Engineer: The target is a glutaredoxin from a Spirochaetota bacterium, possibly just one domain of it: MEQSTFDINEITYYKSKICPKCIPASRFLKKLKEDYPGVKVNEVEILFHMKVVKEAGIHSIPVIEAAGKRFYKAPTREEFLPLIGIKA

The starting minibinder has 93 residues: DNNGYSDAEVKRMLNGYKNTLRKFTRELNRLEKKAKEPMEDIDLLFLGIRFLMRILNDLAKAPGVDVKLIMRIMRRVLRMMRRMIRRVRRRLQ

A model of the two together, with the target as the first chain:
Amino acid sequence: MEQSTFDINEITYYKSKICPKCIPASRFLKKLKEDYPGVKVNEVEILFHMKVVKEAGIHSIPVIEAAGKRFYKAPTREEFLPLIGIKA
Amino acid sequence: DNNGYSDAEVKRMLNGYKNTLRKFTRELNRLEKKAKEPMEDIDLLFLGIRFLMRILNDLAKAPGVDVKLIMRIMRRVLRMMRRMIRRVRRRLQ
Repeated sequence: MEQSTFDINEITYYKSKICPKCIPASRFLKKLKEDYPGVKVNEVEILFHMKVVKEAGIHSIPVIEAAGKRFYKAPTREEFLPLIGIKA
Repeated sequence: DNNGYSDAEVKRMLNGYKNTLRKFTRELNRLEKKAKEPMEDIDLLFLGIRFLMRILNDLAKAPGVDVKLIMRIMRRVLRMMRRMIRRVRRRLQ
């Protein structure tokens, strides 16, 4: 059984456990990882990593970042999968 | 519905939220006491205040939160913000 494989771009996810607006973005990424187990998500809990957040220029959450592009809410799969090297 | 919140998702978010808020407020207090020239530490504190105020505002609308606690923390953070603004103005004169 063959499946196309790509070099999968890393995803960085800036969020907080207590952020209500982060819930849909977290759901999107959870389902993405379930469907594509090779996907790597680097989660940054902003409340405990403020220097990293400041250096990255992050001023609101949620932020999903891949291939230098930032999304401020859950993206659609159509717009997101190509950014991480998966055919949409 | 991609933007809807389930009851289970809200419950998971709120598990332990009071402790998380207290920890973050304590961290902001520590940053305020350590803030010095140059402005780098002050900028970090203002960023933290902005995030906490946004989170508190959103939490106040969520079902099951202790609204009195949220409002009390918001008032503390606003007082901290006013103190830091006064310090910045004095240092820039």

Where does it sit?

Analyst: Its first two helices and opening loop lie against two stretches of the target, roughly K17 to R27 and I46 to I61, which mix hydrophobic and positively charged side chains. All structures and binding changes here are computed by a model, not measured. Each trial is compared with the parent, the best design so far.

Engineer: The first trial is N3->T/R12->H/F51->M. How does it fare?

Analyst: Predicted affinity falls. Binder F51, in helix 2, rests against the target's I46, M50, V53 and I58 through I61, while methionine keeps only I46 and H59. H12 settles against target K17, and position 3 makes no lasting contact either way. Flexible methionine may fit less well, but the replacements aren't tested separately.

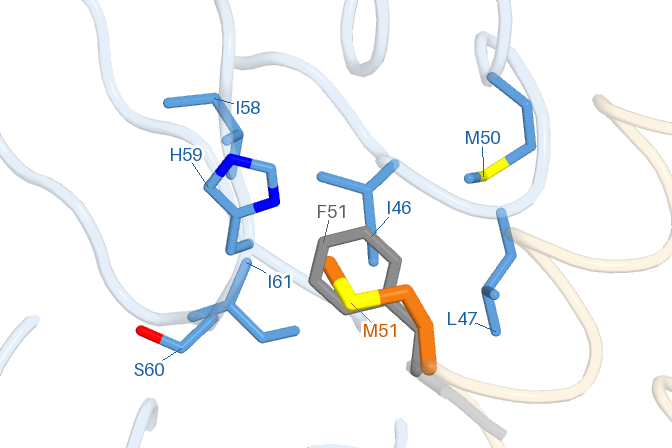
F51->M near target I46, M50 and I58 through I61, with the old side chain gray, the new one orange and target residues blue. In every panel, a dashed line is a polar contact in that particular model; the description keeps to bonds found in a majority of the models.

Engineer: What about M13->W/E40->Q/F51->Y?

Analyst: That scores far below the parent. Y51 keeps the ring's contacts and adds hydrogen bonds to the target backbone at I58, H59 and S60. In helix 1, W13 hydrogen-bonds to target K17's backbone but loses methionine's contact with I18. Q40 only grazes the target, as E40 does. Burying a hydroxyl or accommodating tryptophan could cost more than the new bonds repay.

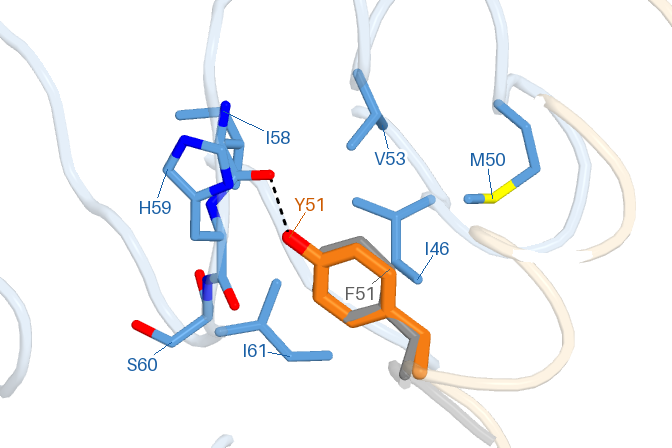
F51->Y among target I46, M50, V53 and I58 through I61.

Engineer: And R54->S, in helix 2?

Analyst: Predicted affinity rises, and this becomes the parent. Neither side chain holds a contact with the target, so contacts don't explain the gain. Removing positive charge near a lysine-rich surface may help.

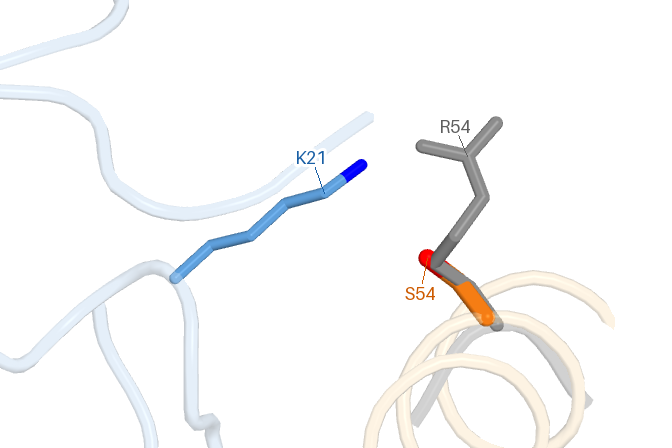
R54->S with target K21.

Engineer: What does D43->E do in the same helix?

Analyst: Predicted affinity is essentially unchanged. Aspartate only brushes target K54, whereas the longer glutamate lies against it and forms a salt bridge. Water may compete too well for this pair to add much. The parent stays.

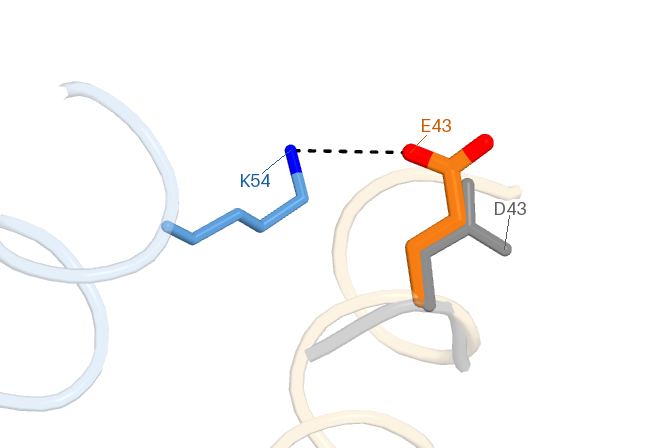
D43->E with target K54.

Engineer: How about E9->K, in helix 1?

Analyst: It is predicted to destabilize the complex greatly. E9 touches target I23 and forms a salt bridge with R27. Lysine loses both and puts a positive charge beside that arginine, and binder G4's backbone hydrogen bond to R27 also disappears. Exchanging attraction for repulsion is the likely cause.

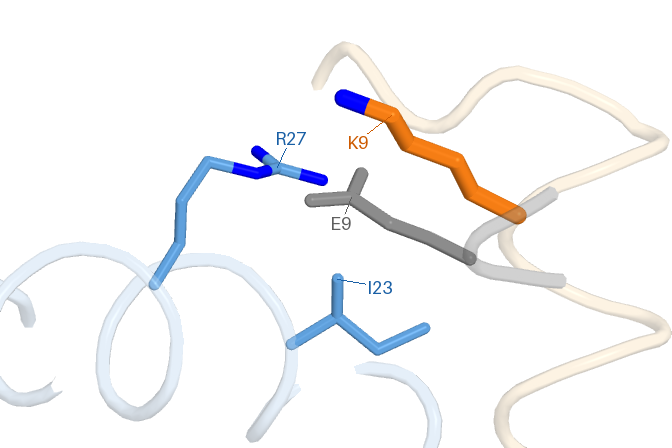
E9->K with target I23 and R27.

Engineer: What happens with G48->M, in helix 2?

Analyst: It scores level with the parent and isn't kept. Methionine rests on target M50, which glycine hardly reaches, and binder N3 picks up contacts with target P24, K73 and A74. The added contact brings no evident benefit.

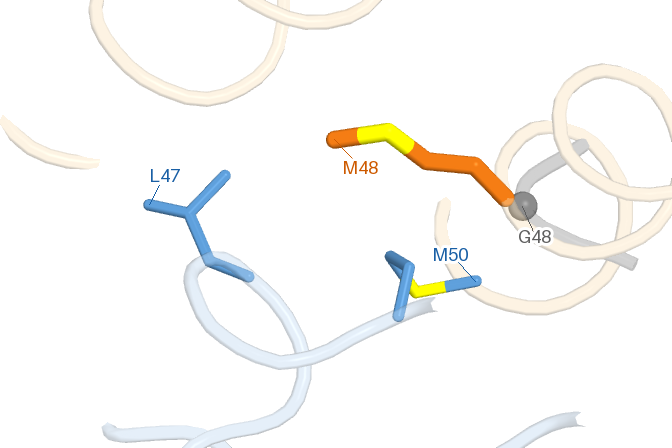
G48->M with target L47 and M50.

Engineer: And F24->M, in helix 1?

Analyst: Predicted affinity decreases. The ring leans on target L47, which methionine only skims. Binder T20 and L21 also lose target I18, despite new contacts elsewhere, including a salt bridge from binder E40 to target K51. The rigid ring may help seat helix 1.

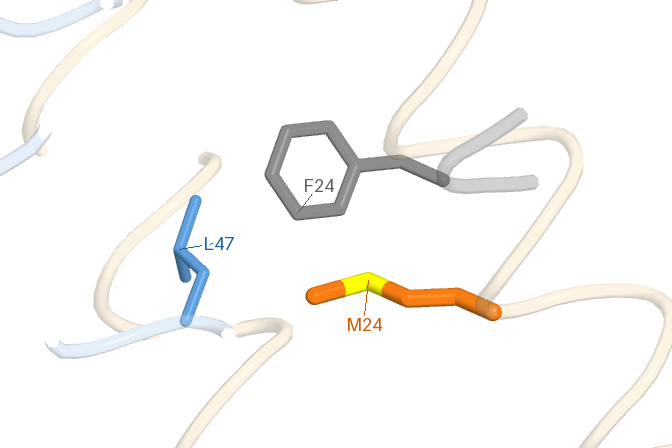
F24->M with target L47, the old binder overlaid on the new pose.

Engineer: What of K68->D, in helix 3?

Analyst: Predicted affinity holds steady, so the parent remains. Neither residue engages the target, which suggests charge matters little this far from it.

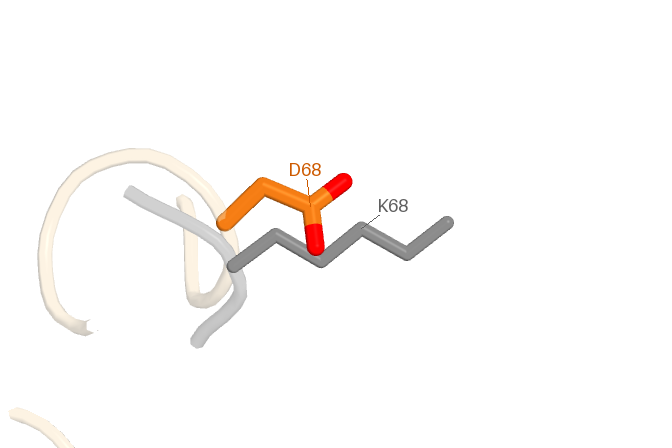
K68->D, with no target residue close enough to draw.

Engineer: How does Y17->F/L47->A/I55->V come out?

Analyst: Predicted affinity falls sharply. Binder L47 lies across target M50 and K54, but alanine retains only a light touch on M50. F17 loses tyrosine's faint contact with target I18, while V55 keeps I18 and adds C19. The pose shifts, and the binder's opening loop loses contacts with target I23, P24 and R27. Trimming hydrophobic bulk in helix 2 may be responsible, though no replacement is isolated.

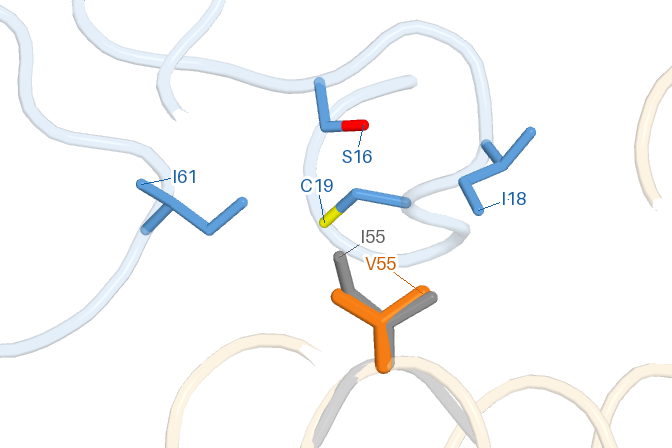
I55->V with target S16, I18, C19 and I61.

Engineer: And F24->K/K33->R/G48->M?

Analyst: It scores far below the parent. The model can't place this binder reliably, so its contacts are unknown. G48->M alone is neutral, and K33, in helix 1, has no stable target contact in the parent. That casts suspicion on F24->K, which puts a charge where a ring meets target L47, without proving it.

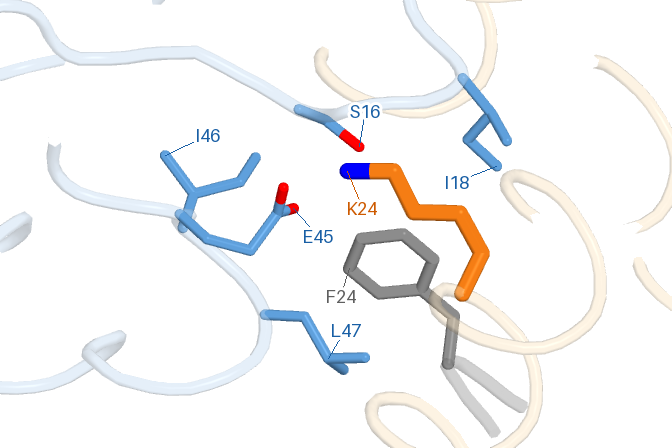
F24->K near target I18, I46 and L47, the variant overlaid on the earlier design's pose.

Engineer: What does K36->P/D43->E/I73->T give?

Analyst: Predicted affinity increases greatly, making this the new parent. T73, in helix 3, meets target K17 and I18, where isoleucine has no steady contact. E43 forms its salt bridge with target K54, while position 36, in a loop, stays off the target.

The pose also shifts. Binder E40 pairs with target K51 and binder L52 meets target L47, while the opening loop gives up contacts with I23, P24 and R27. Proline may stiffen its loop, and threonine may suit the partly polar patch. D43->E alone is neutral, but credit within this combination can't be assigned.

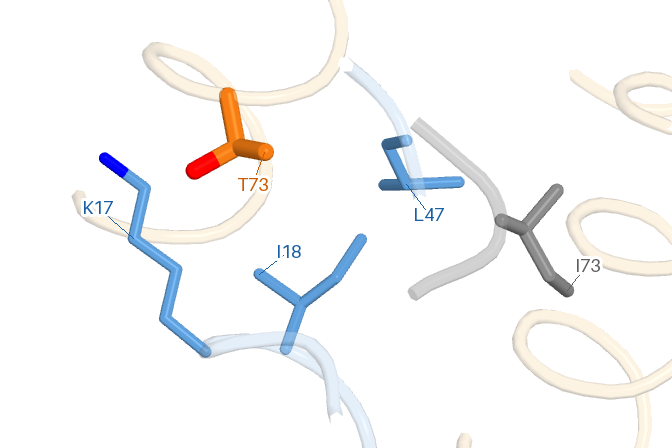
I73->T with target K17, I18 and L47, the old binder overlaid on the new pose.

Engineer: How does E40->Y/M81->S/M84->L compare?

Analyst: It scores about even with the parent and isn't carried forward. Y40 gives up the salt bridge to target K51, but lies along K51 and K54 and hydrogen-bonds to E55, relieving a like-charge pairing. In helix 3, S81 loses a faint contact with target M50, and L84 a firmer one. Gains and losses may cancel.

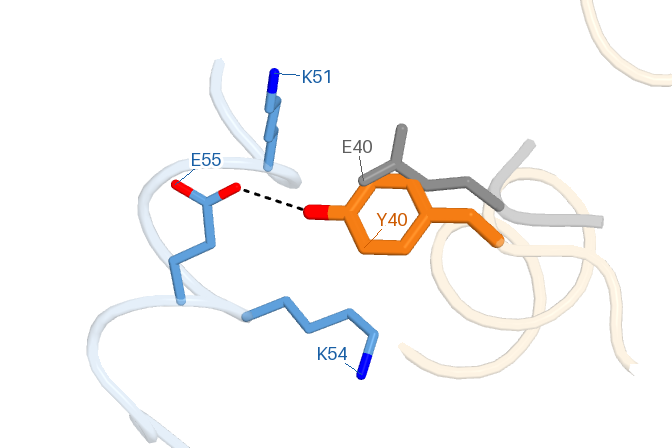
E40->Y with target K51, K54 and E55.

Engineer: And G48->S?

Analyst: Predicted affinity barely moves, and the parent stands. Serine, like glycine, only grazes target M50. Together with the methionine result, this suggests a tolerant position.

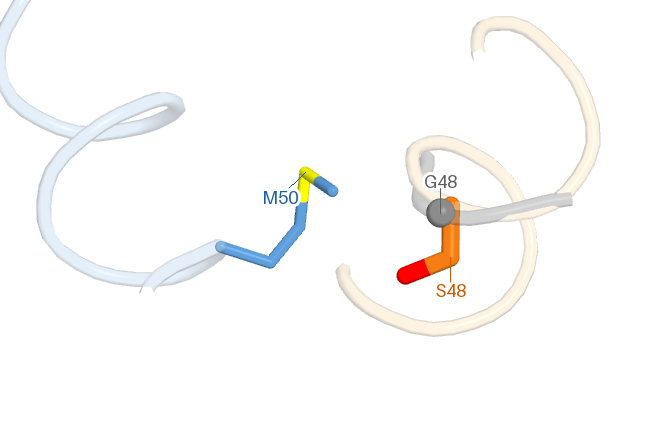
G48->S with target M50.

Engineer: What about D58->L, in helix 2?

Analyst: There is no real change in predicted affinity, so aspartate stays. Leucine keeps the contacts with target P20 and K21 but loses the salt bridge to K21, while binder T73 gains target F48. Hydrophobic contact may make up for the lost charge pair.

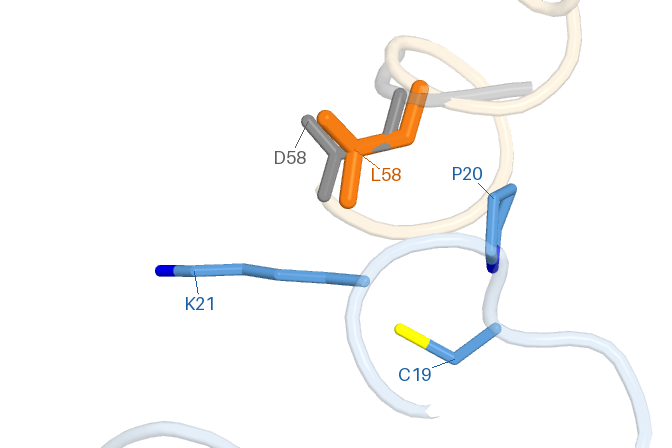
D58->L with target C19, P20 and K21.

Engineer: How does E43->D/F51->I/M81->F do?

Analyst: It scores on a par with the parent, which is retained. D43 touches target K54 without the salt bridge, and F81 loses methionine's slight contact with target M50. I51 keeps target I46, H59 and I61 but loses V53, I58 and S60. So the ring seems dispensable in this combination, and the shorter contact list in the first trial needn't explain that trial's decline.

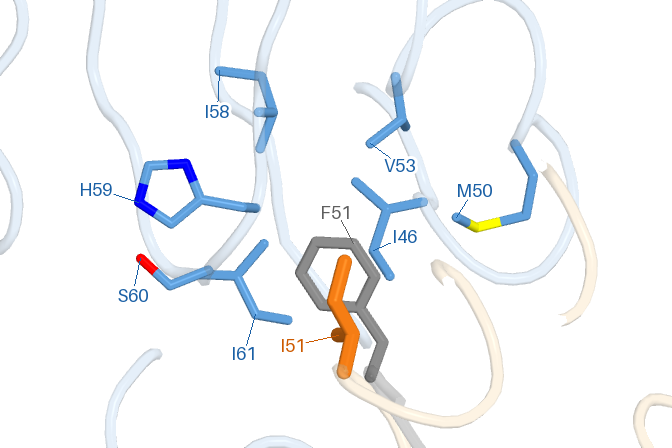
F51->I among target I46, M50, V53 and I58 through I61.

Engineer: And L69->D, in helix 3?

Analyst: The replacement is predicted to destabilize the complex. Leucine covers target K17 and I18, while aspartate holds neither, despite the lysine's opposite charge. The pose shifts, and binder I70 and T73 lose I18 too. This patch probably needs a nonpolar partner at position 69.

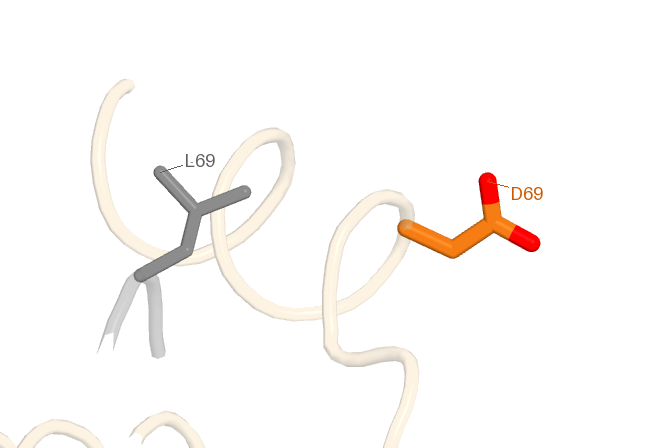
L69->D, the old binder overlaid on the new pose, with no target residue close enough to draw.

Engineer: Which design is best overall?

Analyst: The one carrying K36->P/D43->E/R54->S/I73->T, which scores far above the start and has a confidently predicted interface: DNNGYSDAEVKRMLNGYKNTLRKFTRELNRLEKKAPEPMEDIELLFLGIRFLMSILNDLAKAPGVDVKLIMRTMRRVLRMMRRMIRRVRRRLQ

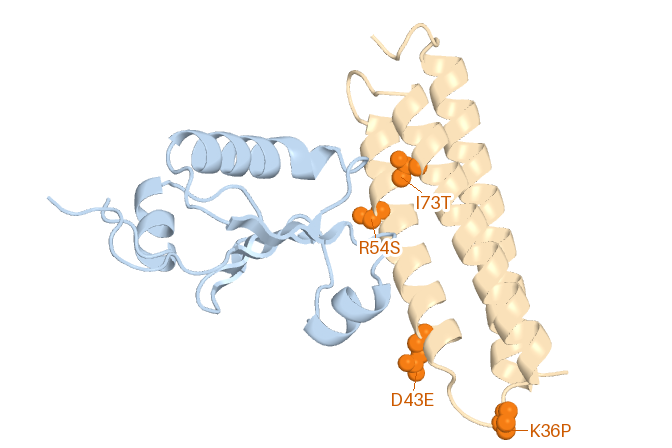
The final complex, with the target pale blue, the binder pale orange and side chains that differ from the start as orange spheres.

Engineer: What does this target want from a binder?

Analyst: The predictions favor a largely hydrophobic face on helices 2 and 3. In helix 2, F51 sits against target I46, V53 and I58 through I61, with isoleucine apparently tolerated. L44 and L47 cover target K54, and I55 meets I18, C19 and I61. In helix 3, L69, I70 and the smaller, polar T73 gather around target I18, while V77 and M80 cover F48.

Acidic binder residues at 40, 43 and 58 pair with target K51, K54 and K21, though these salt bridges look replaceable. Binder positions 48 and 68 appear tolerant, and serine is favored over arginine at 54.

The predictions argue against aspartate at 69 and, in the earlier pose, against lysine at 9 or losing the ring at 24. Methionine or tyrosine at 51 and trimming 47 and 55 are also suspect, though tested only in combinations. Extra hydrogen bonds or contacts alone don't guarantee higher predicted affinity.